# Nanobody edits against a Sphingomonadaceae cytochrome P450

The target is a cytochrome P450 from Sphingomonadaceae, and the sequence used here may be just one domain of the protein.

Target sequence: MTTLSAPIEHGAISVLGLILSSARRWREARDTGLAVQPHLFSELAFEGFDIMAPVLDSLMHLYEVVLRRPMRVGRGGGASQDEDLLLDLLTGTKQSRDSFGNTGAMGRTFETALLSTRIMLRKAFPIPAAY

The binder is a 120-residue nanobody (VHH). Both chains are numbered sequentially, with no antibody numbering scheme.

Starting nanobody: EVQLVESGGGLVQAGGSLRLSCAASGFIFRYNVFTWYRQAPGKEREWVAAIKRDGSTNYADSVKGRFTISRDNSKNTVYLQMNSLKPEDTAVYYCNVAEEIVPDLSFDYWGQGTQVTVSS

Modelled complex:
């Protein structure tokens, strides 16, 4: 028997899943006239991740600027194409200029928002020890 | 909520085979790296094998040629095929998933483990 036979990390929140949940709450606030950051804060504060509310607000705003329309969100566990694209951009699986063509000033600003989000994720969610 | 459930462990004679499964849920399967670790009694947890989102695999030297890691994205499941088992393979085997944002930023989640016992 080892000290590592104890239960391990059941119930942990998916970071990428939390980003999608936050995007959906962001869209809901916009659709219903609620104040965006307080609406995000209420969900994020439960896990102590409220520092991400302004970061995700900025990211989502700029994403809709480059989309040139409101983001289309999915339901439950099924991601929409816009949600899949957002995660592909955040993870670097796709590049912003390949997805939106001309990278003009707004495209560069959106790329900065992606970078800022990654930086703040590192601060909000401690980097786990590698095995 | 992220859940990883290992199964397929058990008692097997040396030279035998087992196939471990790790059923995964609560995260976005295509943005992750799966790793099997093992821990024998009184020893530190040991890295065994990994499979990345691009399908590339790596193995610890002690298991190369005997173990094969694979993934089935349609079933959200990762497997470890263990052949030519030796008594020194006896351990609790743990499934780990890391959600990789970029190579130097990932978030790890662990399963409960499954016991593998190889009798001589």
């Amino acid at each position: 028997m080892t000290t590592l036979s104890a239960p391990i990390e059941h119930g942990a929140i998916s970071v990428l899943g939390l980003i999608l949940s936050s995007a959906r709450r962001w869209r809901e606030a916009r659709d219903t006239g609620l104040a965006v950051q307080p609406h995000l804060f209420s969900e994020l504060a439960f896990e102590g991740f409220d520092i991400m509310a302004p970061v995700l607000d900025s990211l989502m705003h700029l994403y809709e600027v480059v989309l040139r329309r409101p983001m289309r969100v999915g339901r439950g566990g099924g991601a929409s194409q816009d949600e899949d694209l957002l995660l592909d951009l955040l993870t670097g699986t796709k590049q912003s200029r390949d997805s939106f063509g001309n990278t003009g000033a707004m495209g560069r600003t959106f790329e900065t928002a992606l970078l800022s989000t990654r930086i703040m994720l590192r601060k909000a969610f401690p980097i786990p020890a590698a095995y | 909520e992220v859940q990883l459930v290992e199964s397929g462990g058990g008692l097997v004679q040396a030279g035998g085979s087992l196939r471990l499964s790790c059923a995964a849920s609560g995260f976005i399967f295509r943005y992750n790296v799966f790793t099997w670790y093992r821990q024998a009694p009184g020893k530190e947890r040991e890295w065994v094998a990994a499979i990345k989102r691009d399908g590339s695999t790596n193995y610890a030297d002690s298991v190369k040629g005997r173990f094969t890691i694979s993934r089935d994205n349609s079933k959200n499941t990762v497997y470890l095929q263990m052949n030519s088992l030796k008594p020194e393979d006896t351990a609790v085997y743990y499934c780990n998933v890391a959600e990789e944002i970029v190579p130097d930023l990932s978030f790890d989640y662990w399963g409960q483990g499954t016991q593998v016992t190889v009798s001589s």

The site on the target spans a loop-to-helix stretch around A12 to L20, a partly acidic region from D84 to T93, and a basic and hydrophobic patch from R118 to F125.

Structures and outcomes here are computed, not measured: every effect on binding reflects how a structure prediction model rates the interface. Each round edits the nanobody and compares the result with the baseline, the best design up to that point.

## Round 1: F107A

F107, in CDR3, rests against target V15 and F125. With alanine in its place, the modelled interface deteriorates, and the baseline stays. The model cannot place the variant reliably, perhaps because a methyl group is too small to cover this hydrophobic patch.

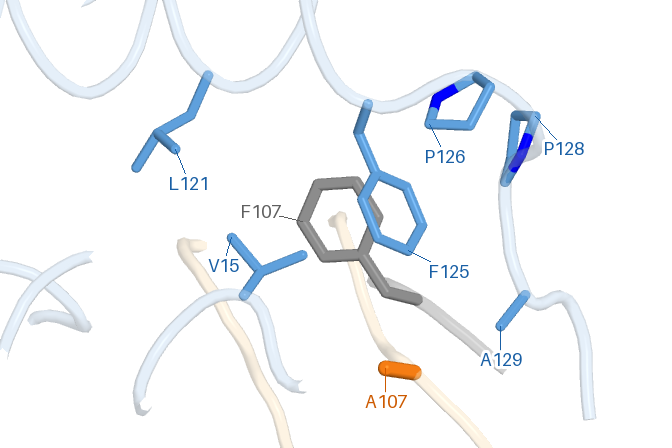
F107A near target V15, L121 and F125, with the old side chain gray, the new one orange and target residues blue. Dashes in these pictures mark polar contacts in a single prediction; the description keeps to bonds found in a majority of the models.

## Round 2: Y109E

Y109 of CDR3 lies against target A12 and I13 and hydrogen-bonds to the backbone of I13 and V15. The glutamate variant scores below the baseline and is dropped. Its position on the target is uncertain. Glutamate probably cannot match the ring's nonpolar surface or the hydroxyl's ability to donate a hydrogen bond.

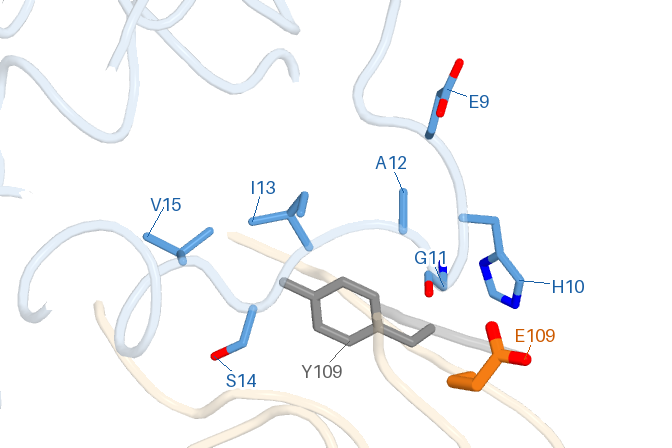
Y109E beside target A12, I13, S14 and V15.

## Round 3: K52G

K52 sits in CDR2 and has no lasting contact with the target. Replacing it with glycine improves the modelled interface, and K52G joins the baseline. G52 makes no consistent contact either. Elsewhere, nanobody V2 gains contact with target I13, while nanobody E1 stops resting against target G11. These small shifts do not explain the gain.

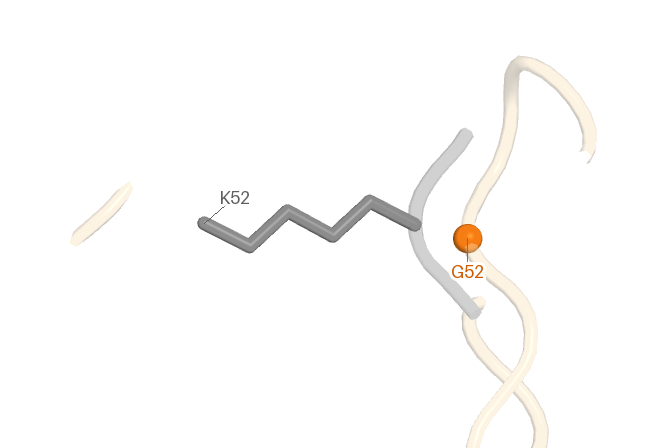
K52G, with no target residue close enough to be drawn.

## Round 4: Y31R and D104E

Y31, in CDR1, nestles against target L16, L87 and T91 and hydrogen-bonds to target D88, including its backbone. D104, in CDR3, has a salt bridge and a backbone hydrogen bond with target R122. With both edits, the nanobody is far less likely to bind, by the model, and neither is kept.

No dependable pose emerges. Arginine may fit poorly between the leucines, and the longer glutamate may upset the salt bridge, but the effects cannot be separated.

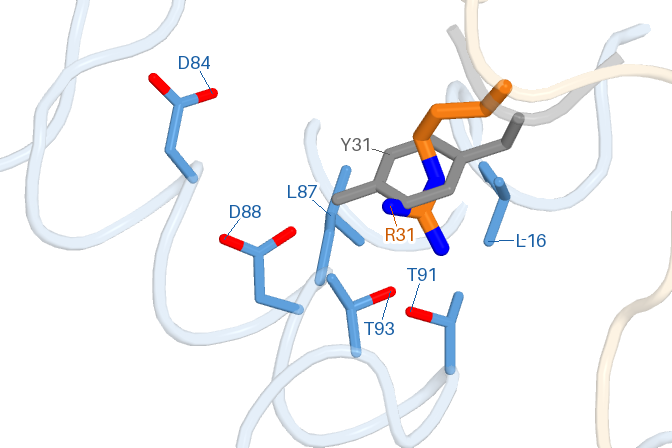
Y31R overlaid on the baseline pose, near target L16, L87, D88 and T91.

## Round 5: F27Y

F27 of CDR1 only grazes target S14. The tyrosine variant scores far below the baseline and is set aside. The model finds no clear placement for it, which so light a contact does not explain. The added hydroxyl may disturb the way CDR1 folds.

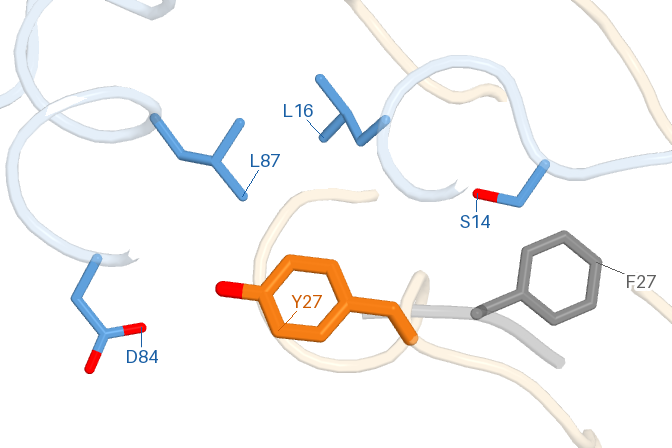
F27Y overlaid on the baseline pose, near target S14, L16, D84 and L87.

## Round 6: Y31V and I101A

Y31 spans target L16, L87, D88 and T91, and I101 of CDR3 also leans on target L16. When both are shortened, the modelled interface deteriorates sharply, so the baseline stands. The variant's pose is unreliable. Stripping nonpolar surface from around L16 and removing the hydroxyl that can bond to D88 are plausible causes, though neither edit can be blamed alone.

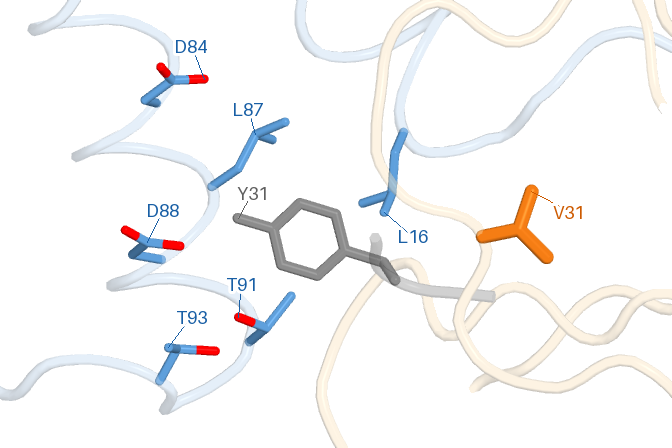
Y31V overlaid on the baseline pose, near target L16, L87, D88 and T91.

## Round 7: R30F

R30, in CDR1, forms salt bridges with target D84 and D88. Phenylalanine here leaves the nanobody much less likely to bind, by the model, and the edit is discarded. The complex has no well-defined arrangement, probably because a neutral ring offers the aspartates no opposite charge.

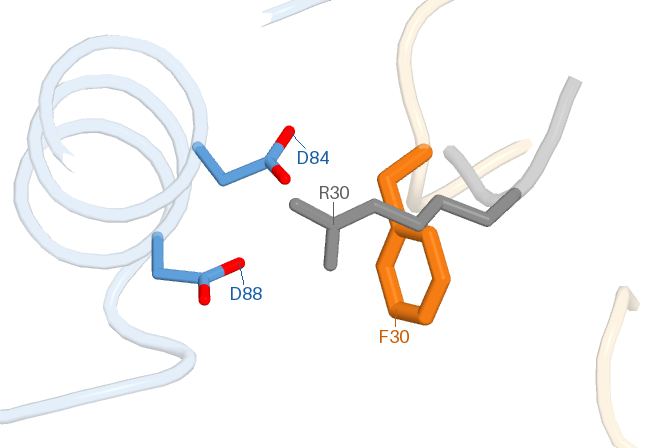
R30F overlaid on the baseline pose, facing target D84 and D88.

## Round 8: R30Y

The same arginine, paired with target D84 and D88, now becomes tyrosine. This variant scores far below the baseline, and R30 stays. Again the model cannot settle on a pose. A hydroxyl can donate a hydrogen bond to a carboxylate, but both aromatic results suggest that this spot needs the positive charge.

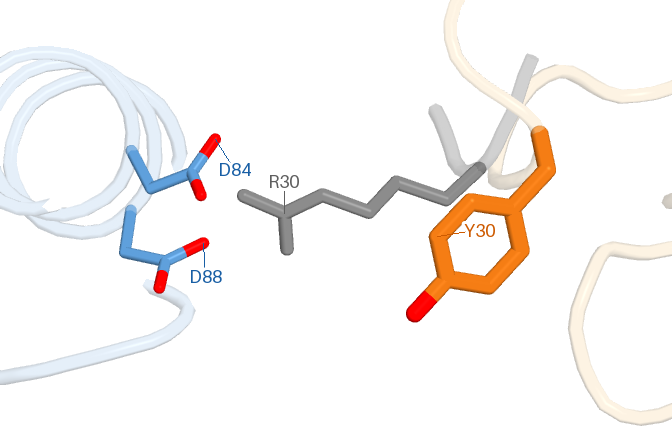
R30Y overlaid on the baseline pose, facing target D84 and D88.

## Round 9: F107V and D108Q

In the current baseline, F107 contacts target V15, L121 and F125, while its CDR3 neighbor D108 has no regular partner on the target. Together the edits improve the modelled interface, and both are carried forward.

The pose shifts. V107 retains contact with target F125, and Q108 brushes target T3, S5 and I8. Nanobody I101 now reaches target V15, and nanobody E1 rests against target G11 and hydrogen-bonds to its backbone. Hydrogen bonds from nanobody E99 to the target L16 backbone and from nanobody Y109 to the target V15 backbone are lost. Valine may keep enough hydrophobic bulk while letting the loop resettle, or removing the charge at 108 may help; neither edit is tested alone.

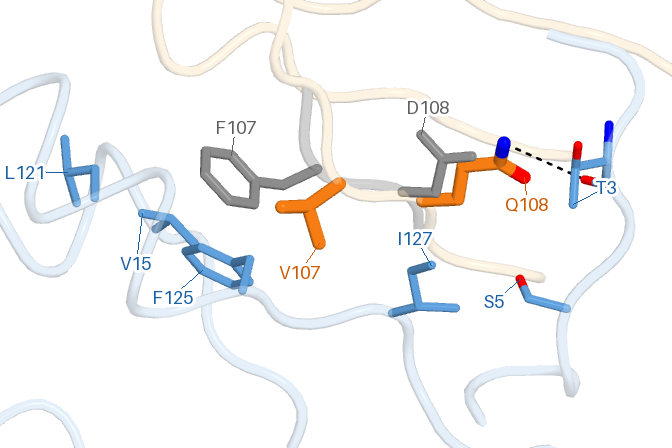
F107V and D108Q near target T3, S5, V15, L121 and F125.

## Round 10: E99Y

E99 of CDR3 lies against target S14 and L16, hydrogen-bonding to S14 and the backbone of V15. With tyrosine, the modelled interface deteriorates severely, and the edit is not kept. The variant cannot be placed with confidence. Exposed backbone NH groups at the start of a helix suit a carboxylate, and a bulky neutral ring is probably a poor substitute.

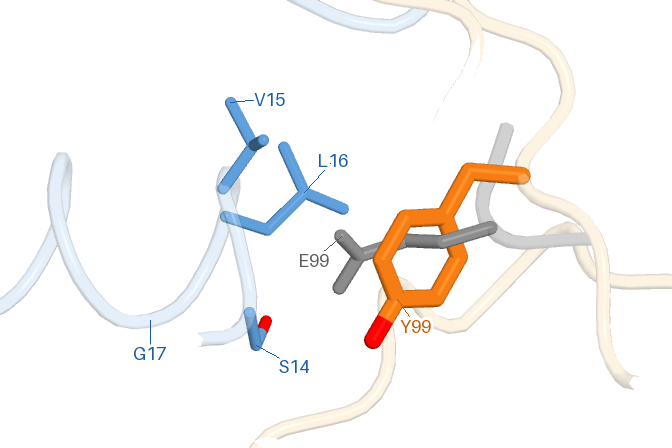
E99Y overlaid on the baseline pose, beside target S14, V15, L16 and G17.

## Round 11: I101D

I101 makes nonpolar contact with target V15 and L16. The aspartate variant is far less likely to bind, by the model, so isoleucine remains. No trustworthy pose is found. Burying a charge against these hydrophobic side chains likely costs hydration with nothing gained in return.

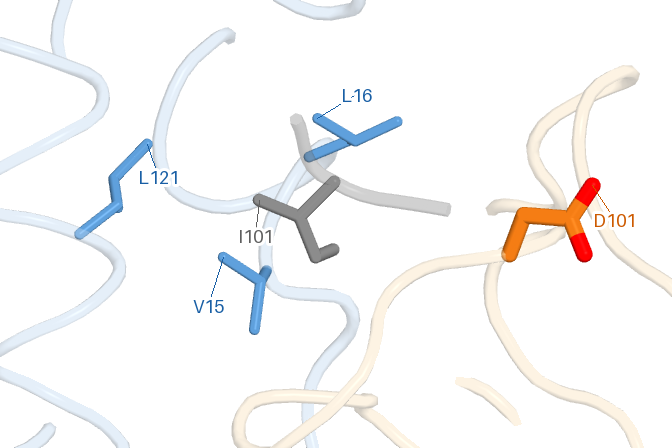
I101D overlaid on the baseline pose, near target V15, L16 and L121.

## Round 12: E99L

Leucine replaces the glutamate that hydrogen-bonds to target S14 and the V15 backbone. The result scores far below the baseline and is dropped. Its binding geometry is unresolved. Leucine could in principle lie against target L16, but its side chain accepts no hydrogen bonds, which seems to matter more.

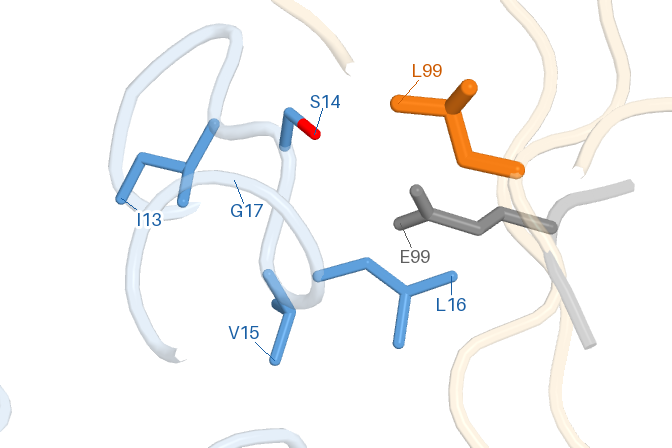
E99L beside target S14, V15, L16 and G17.

## Round 13: E99Q

Glutamine keeps the size and polarity of E99, the partner of target S14, V15 and L16, but removes its charge. The modelled interface deteriorates greatly, and the baseline is unchanged. This variant also lacks a reliable pose. Taken with tyrosine and leucine, it suggests that the charged carboxylate itself is what suits the start of the target helix.

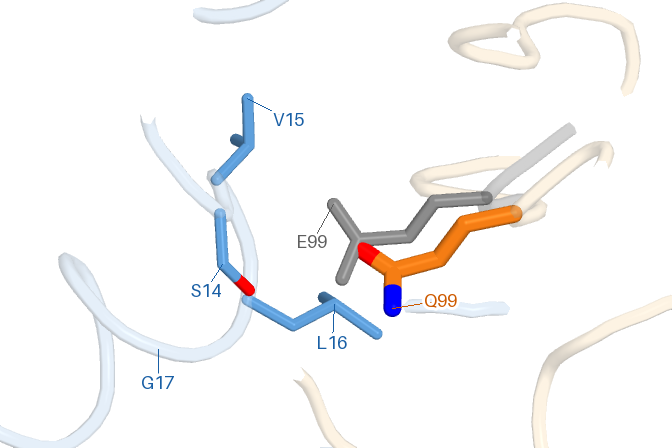
E99Q beside target S14, V15, L16 and G17.

## Round 14: V107N

V107 sits against target F125. Asparagine, similar in size but polar, scores below the baseline and is not adopted. N107 only skims target V15 and F125. Nanobody E99 regains its bond to the target L16 backbone and nanobody L105 picks up target L121, but nanobody I101, P103 and W110 lose contact with target L16, R118 and P7, respectively. Along with alanine, this points to a need for a hydrophobic side chain of some bulk.

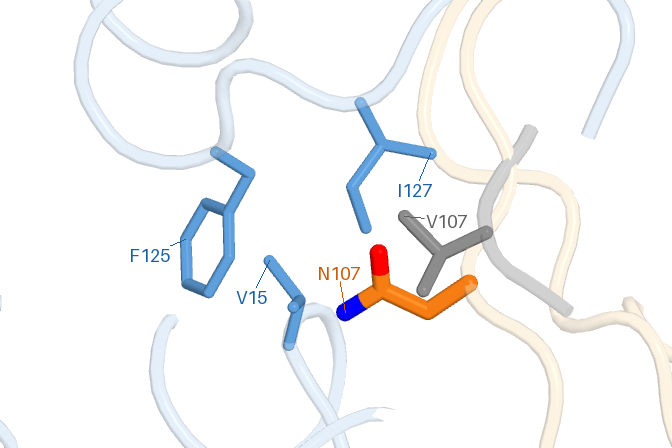
V107N near target V15, F125 and I127.

## Round 15: P103E

P103, in CDR3, rests against target T91 and R118, and its backbone hydrogen-bonds to target R122. With glutamate, the nanobody is less likely to bind, by the model, so proline stays. E103 makes only glancing contact with target R122. Nanobody L105 gains target L121, while nanobody V102 loses target L90. Despite the nearby arginines, proline's compact, rigid ring appears more useful than an added negative charge.

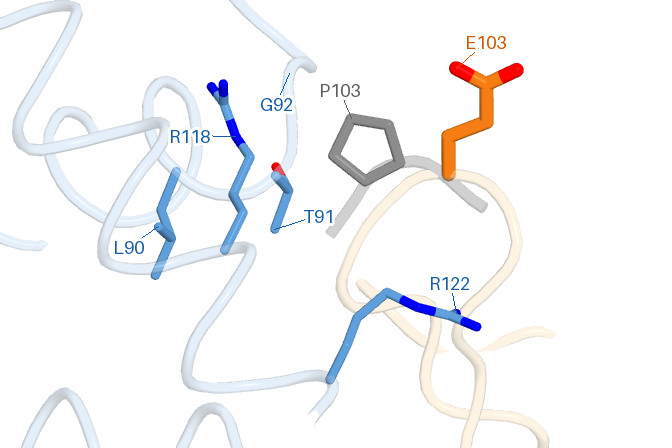
P103E among target L90, T91, R118 and R122.

## Round 16: G26S

G26 of CDR1 is in faint contact with target S14. The serine variant scores far below the baseline and is discarded. S26 touches S14 just as lightly, and the only contact lost is between nanobody W110 and target P7. That hardly accounts for so large a drop; the loop may need a backbone shape that glycine adopts more easily.

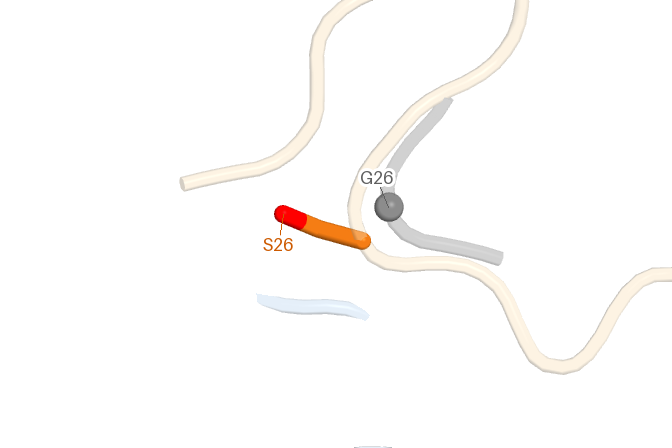
G26S, with no target residue close enough to be drawn.

## Round 17: R53V

R53, in CDR2, hydrogen-bonds to target T93. On changing it to valine, the modelled interface deteriorates, and the baseline holds. V53 has no persistent target contact, although nanobody I28 gains one with target G17. The short nonpolar side chain cannot replace the hydrogen bond, which likely explains the loss.

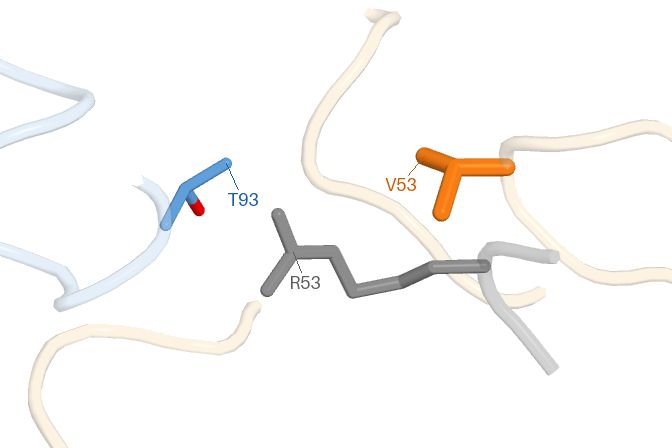
R53V near target T93.

## Round 18: V102T

V102 of CDR3 lies against target L90, R118 and R122. Threonine keeps the branched shape and swaps a methyl for a hydroxyl. This variant scores far above the baseline and replaces it.

T102 contacts only target R118, and nanobody P103 gains target G92 while losing its backbone bond to target R122. Nanobody E1 loses its hydrogen bond to target G11, and nanobody Y109 its contact with target I8. The contacts do not explain the gain, though a small polar residue may be more comfortable beside the arginines.

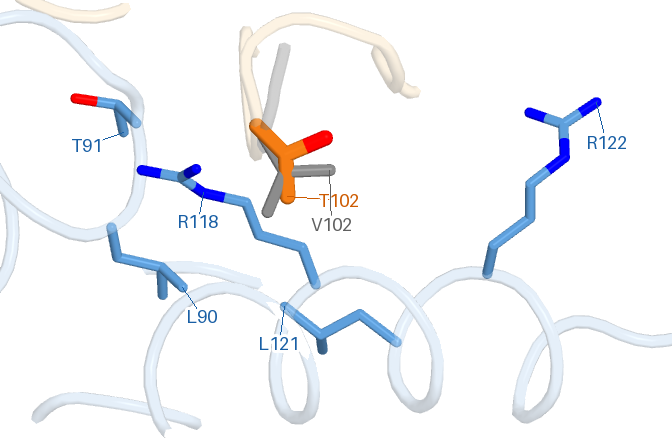
V102T among target L90, T91, R118, L121 and R122.

## The resulting design

The best design overall carries K52G, V102T, F107V and D108Q. It scores far above the starting nanobody and the model is confident in its interface, but whether it really binds is unknown.

Final nanobody: EVQLVESGGGLVQAGGSLRLSCAASGFIFRYNVFTWYRQAPGKEREWVAAIGRDGSTNYADSVKGRFTISRDNSKNTVYLQMNSLKPEDTAVYYCNVAEEITPDLSVQYWGQGTQVTVSS

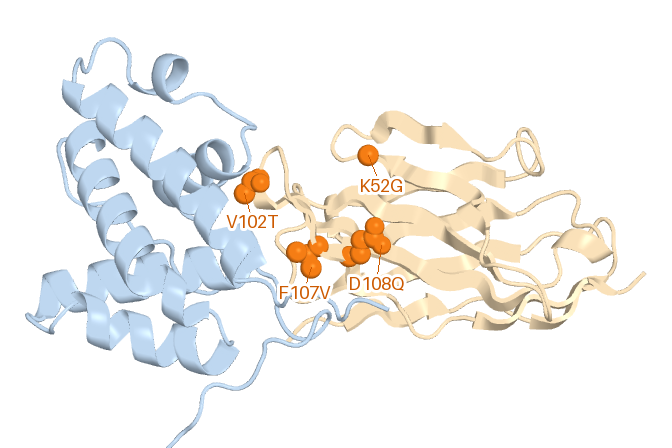
The whole final complex, with the target pale blue, the nanobody pale orange and side chains that differ from the start as orange spheres.

## What this target wants from a binder

The predictions favor charges matched to specific target groups: glutamate at nanobody 99 for target S14 and the V15 and L16 backbone, and arginine at nanobody 30 for target D84 and D88. Nanobody R53 adds a useful hydrogen bond to target T93.

Around these, they favor hydrophobic cover, with nanobody I101 on target V15 and L16 and a moderately bulky nonpolar residue at nanobody 107 against target F125. Nanobody Y109 bonds to the target I13 backbone. Nanobody Y31 combines contact with target L16 and L87 with hydrogen bonding to target D88, though it is only ever edited alongside another position. Next to target R118, the model prefers threonine at nanobody 102 and proline at 103.

The predictions argue against neutral replacements at nanobody 30 or 99, acidic residues at 101, 103 or 109, and alanine or asparagine at 107. Nanobody G26 and F27 are best left alone, since even modest edits there are predicted to be very costly despite how little they touch the target.